Reading a nanobody interface, swap by swap

An aspartate on a helix stands out at this site on the antibiotic biosynthesis monooxygenase from Amycolatopsis, its negative charge set beside loops and nonpolar strand residues. The binder is a nanobody, numbered sequentially along its chain. All structures and binding effects here are predictions from computed models, not measurements.

Target sequence: MTALVMCFELKRPVDESLRIALERWLEVARTVPGFVRFSFDASDTEAIATLVVDDPAVVDAINVAVGTTTWVDDNVGPYLARLPHVVQGEPIVESAAIG

Starting nanobody: QVQLVESGGGLVQPGGRLRLSCAASGFPGRPFAMQWYRQSPGTERELVAAISIRYDMIDYGDSVKGRFTISRDNAKTTVYLEMNSLKPEDTATYYCSAIQNLRQYWGRGTQVTVSS

That aspartate is the target's D73, initially met by the binder's R30, F32, R54 and Y55. Each trial alters the running best, which begins as the starting design.

Q: What do I99→L + R103→K do in CDR3?

A: Predicted binding is about the same, so neither is kept. L99 touches the target's M6 as well as V86. K103 retains the salt bridge to target D60 but gives up arginine's contacts with P56, and binder Q104 leaves target V86. Gains and losses may cancel.

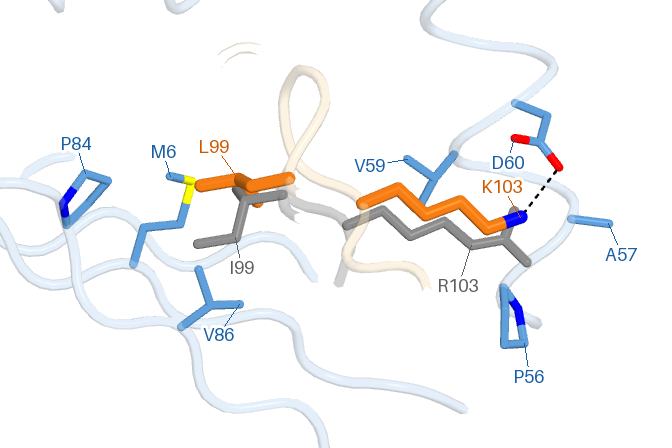
I99→L + R103→K near target M6, P56, D60 and V86, with old side chains gray, new ones orange and target residues blue. In every panel, a dashed line is a polar contact in that particular model; the text counts only contacts that most of the models share.

Q: How does G29→L + I99→K fare?

A: Predicted affinity decreases sharply. G29 in CDR1 only grazes target T69, while I99 rests on target V86. The variant has no reliable placement, though a charge beside nonpolar valine or the loss of glycine's flexibility could be responsible.

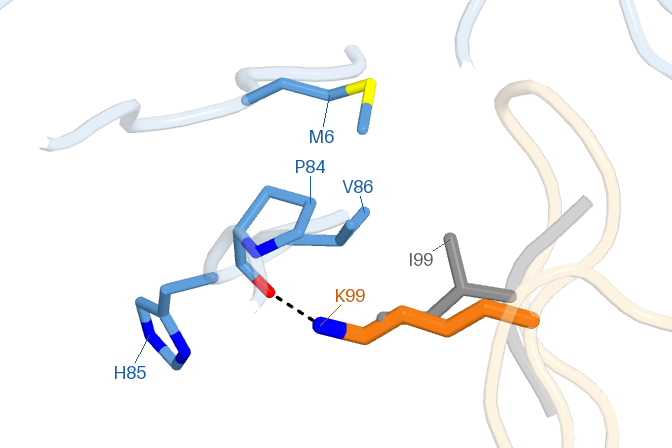
I99→K near target M6, P84 and V86.

Q: What about Q35→R + R54→L?

A: The result is a large predicted loss. Q35 in CDR1 hardly reaches target P84, but R54 in CDR2 lies against target D73 and pairs with D74. Leucine cannot supply that salt bridge, a plausible cause, although the pose is uncertain and R35 may contribute.

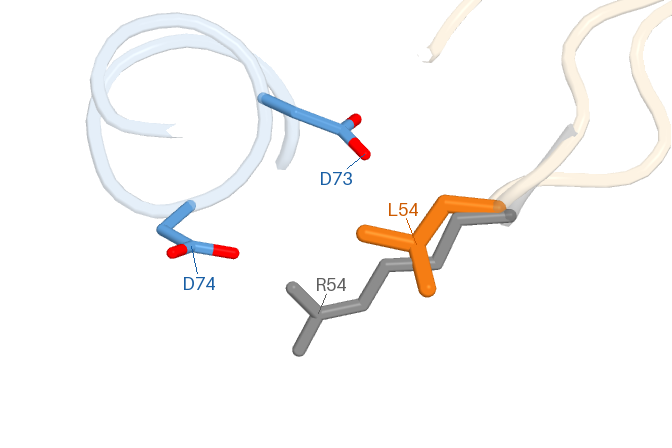
R54→L near target D73 and D74.

Q: What happens with Q100→F in CDR3?

A: Computed binding goes down. The ring sits against target T69 as glutamine does, but binder L102 loses touch with target L51. The extra bulk may shift the loop.

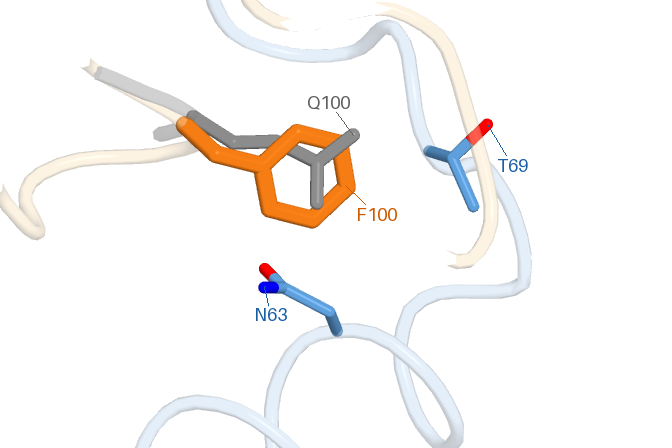
Q100→F near target N63 and T69.

Q: And I58→N + D59→S in CDR2?

A: Predicted binding is much weaker, with no dependable pose. I58 merely brushes target L83, whereas D59 forms a salt bridge with target R82. Losing that charge pair is a likely cost, but the swaps cannot be separated.

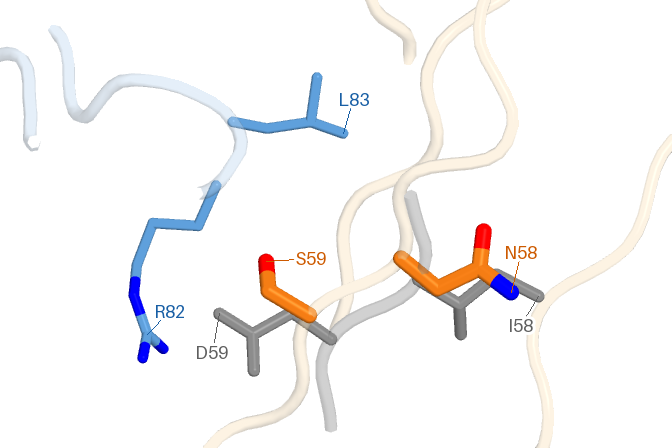
I58→N + D59→S near target R82 and L83.

Q: What follows from F32→V in CDR1?

A: This swap is predicted to diminish binding greatly. The phenyl ring lies against the target's D73, L80 and P84. The variant cannot be placed with confidence; valine is probably too short to span that surface.

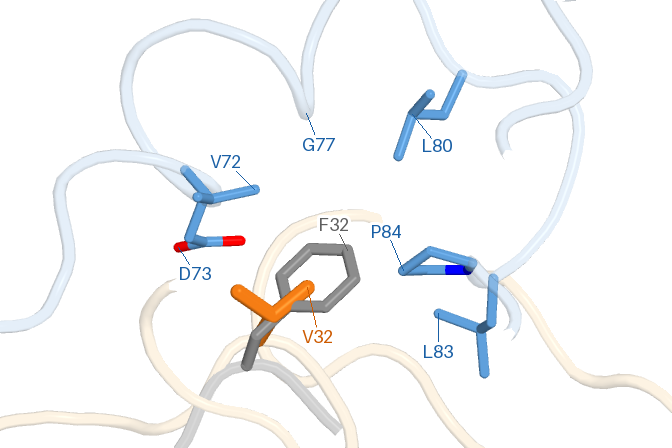
F32→V near target D73, L80 and P84.

Q: How does Y55→A + I58→R turn out?

A: Predicted affinity decreases. Y55 in CDR2 hydrogen-bonds to both the side chain and backbone of target D73 and leans on G77. Alanine has no side chain able to make those bonds, but the pose is unresolved and R58 may also matter.

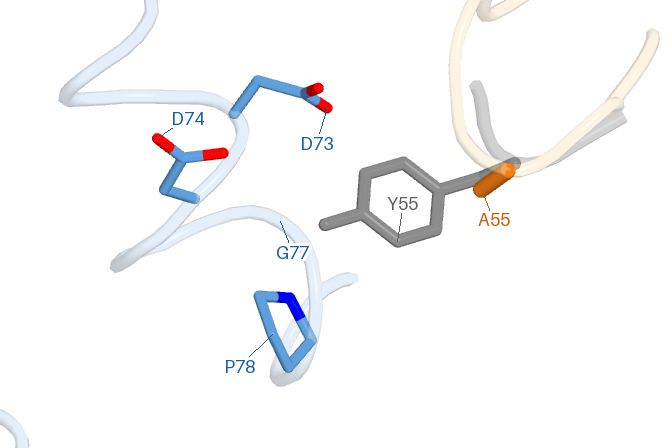
Y55→A near target D73 and G77.

Q: What does R30→V + F32→Y do to CDR1?

A: Computed binding goes down steeply, and no trustworthy pose emerges. Valine cannot replace R30's salt bridge to target D73, while tyrosine adds a hydroxyl to a ring with largely nonpolar neighbors. Either could hurt.

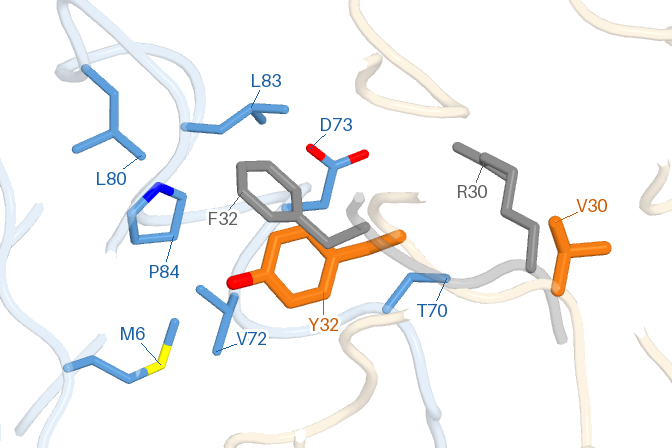
R30→V + F32→Y near target D73, L80 and P84.

Q: What comes of A33→F in CDR1?

A: It brings a predicted gain and becomes the running best. Alanine scarcely reaches target L83; phenylalanine covers L83 and P84, and binder F32 now meets target V72. The ring appears to fill spare room over a nonpolar patch.

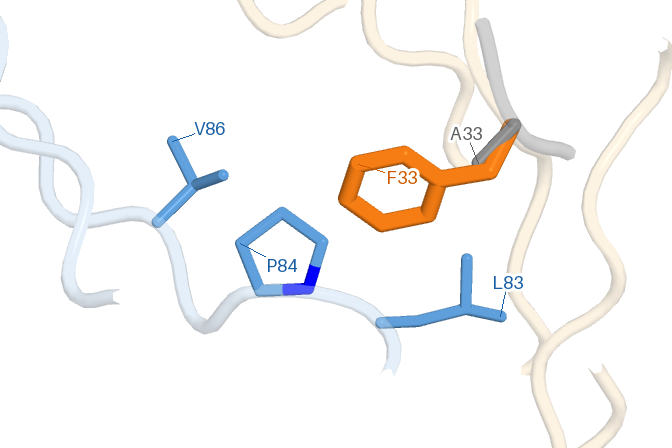
A33→F near target L83, P84 and V86.

Q: What about M34→V + M57→L?

A: Predicted affinity is essentially unchanged, and both are set aside. Neither side chain at CDR1 position 34 holds a lasting target contact. In CDR2, leucine rests on target R82 and L83 as methionine does. Binder L102 picks up target L4, without evident benefit.

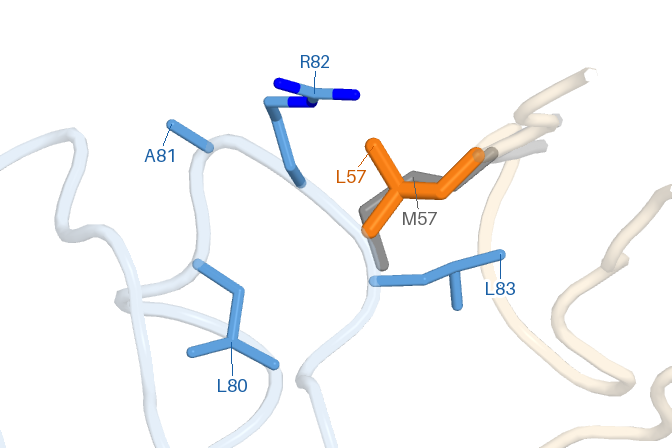
M57→L near target R82 and L83.

Q: How does N101→D + L102→F fare in CDR3?

A: Predicted binding is stronger, and both swaps join the running best. L102 touches target M6 and L51; F102 also reaches L4, W25, F38, A49 and V72. D101 keeps the hydrogen bonds to the target backbone at W71 and V72 and nestles along T69 to V72, but drops those to N63 and T69. Binder P28 also loses a backbone hydrogen bond to target T69. Fuller filling of a hydrophobic pocket is an attractive explanation, though neither swap is tested alone.

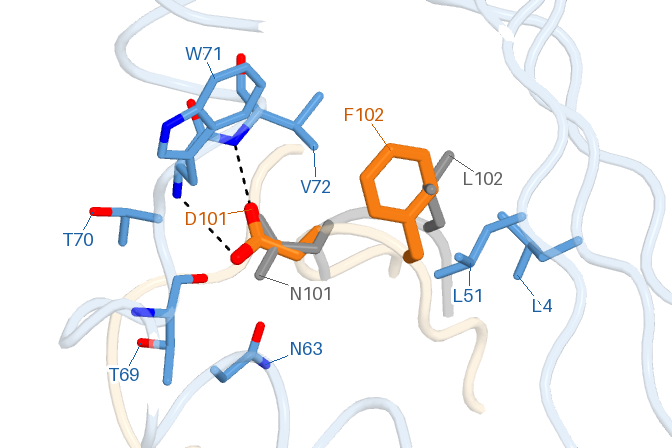
N101→D + L102→F near target L4, L51, T69, W71 and V72.

Q: What happens with F32→R?

A: Predicted affinity decreases heavily. Arginine touches target T70 and pairs with D73, but abandons the ring's contacts with M6, V72, L80 and P84. Binder R30 loses its salt bridges to target D73 and D74, and Y55 a hydrogen bond to D73. Some new packing by binder A50 and Y55 does not compensate. As with valine, the missing ring seems the likely problem.

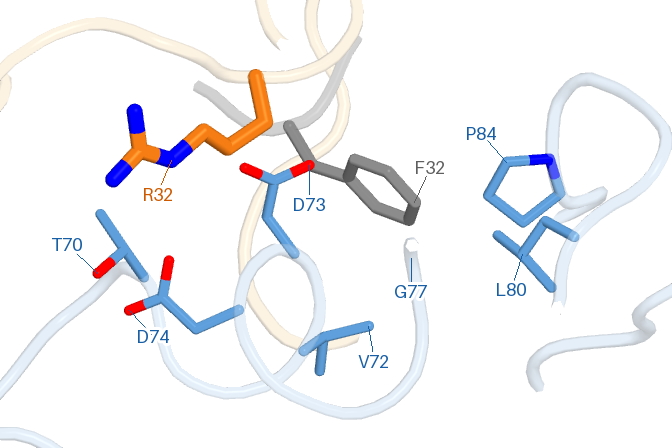
F32→R near target V72, D73, L80 and P84.

Q: And G29→D + S52→M?

A: The pair is predicted to diminish binding. D29 meets target T70, and M52 in CDR2 lies on target L80 and L83, where serine only skims L83. Binder F33 and M57 gain target V86 and A81 respectively, while Y55 loses a hydrogen bond to target D73. That loss may count, but the contacts give no clear explanation.

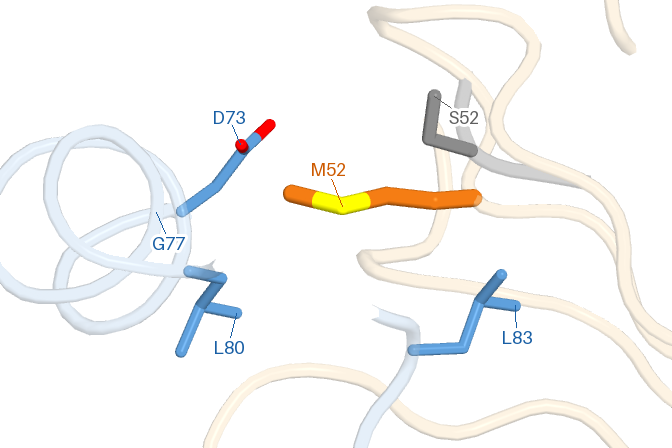
S52→M near target L80 and L83.

Q: What does Q100→K do?

A: Computed binding goes down. Lysine adds hydrogen bonds to target T69, and binder P28 regains its own. However, binder D101 lifts off target T69 and T70, and Y55 loses a hydrogen bond to D73. Like phenylalanine here, lysine may unsettle more useful contacts nearby.

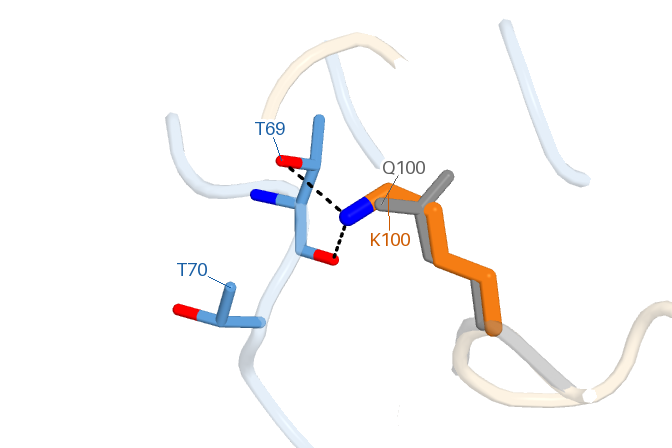
Q100→K near target T69 and T70.

Q: How does Y55→R + I58→T turn out?

A: Predicted affinity increases, and the pair enters the running best. R55 preserves the hydrogen bond to target D73's backbone, forms a salt bridge with its side chain, and lies across G77 and P78. T58 just brushes target L83, and binder R30 loses its bridge to target D74. Arginine's charge plausibly suits this acidic helix, though threonine's share is unknown.

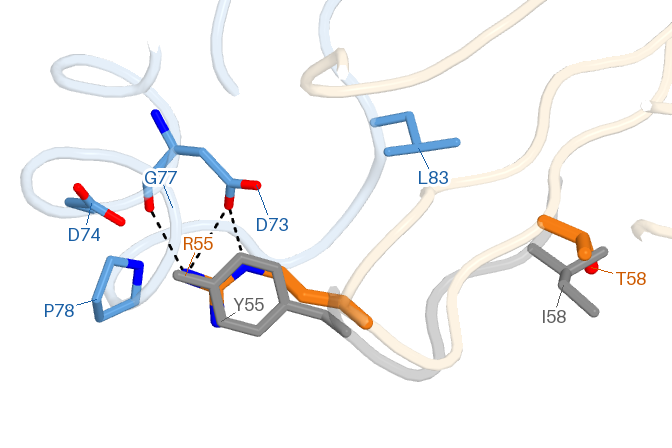
Y55→R + I58→T near target D73, G77, P78 and L83.

Q: What about M57→L alone?

A: Computed binding holds level, so methionine stays. Leucine keeps target R82 and L83 but misses L80, a contact that apparently matters little here.

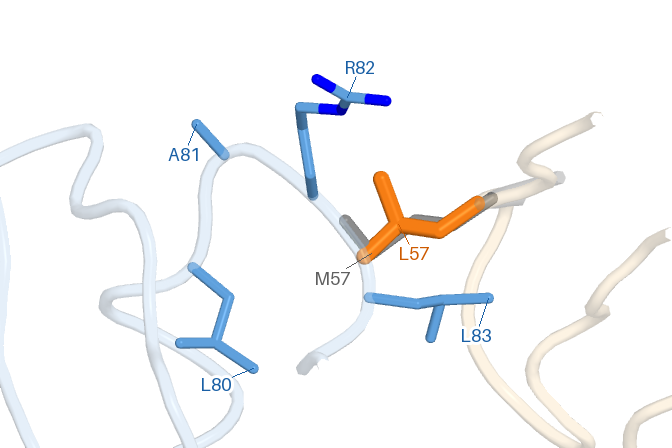
M57→L near target L80, R82 and L83.

The overall best carries A33→F + Y55→R + I58→T + N101→D + L102→F. Its predicted binding is far stronger than the starting design's, and its interface is modelled with confidence.

Final nanobody: QVQLVESGGGLVQPGGRLRLSCAASGFPGRPFFMQWYRQSPGTERELVAAISIRRDMTDYGDSVKGRFTISRDNAKTTVYLEMNSLKPEDTATYYCSAIQDFRQYWGRGTQVTVSS

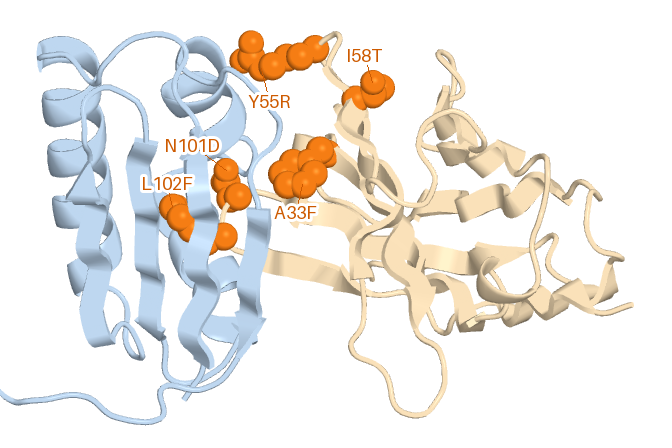
The final complex, with the target pale blue, the binder pale orange and the side chains that differ from the start as orange spheres.

For this target, the predictions favor aromatic rings on the nonpolar surfaces: binder F32 against target V72, L80 and P84, F33 over L83 and P84, and F102 in the pocket around M6, W25 and L51. Beside that pocket, binder D101 accepts hydrogen bonds from the target backbone. Complementary charges complete the interface, with binder R54 and R55 at the target's D73 and D74, D59 opposite R82, and R103 opposite D60. Support for positions 54, 55, 59 and 101 to 103 comes from contacts and paired swaps, so their individual worth is less certain.

Binder position 57 accepts methionine or leucine, and leucine at 99 with lysine at 103 is tolerated. The predictions argue against a small or charged residue at 32, against replacing Q100 with phenylalanine or lysine, and, more tentatively, against removing the charges at 54 and 59. An added contact is a poor bargain when its neighbors lose theirs.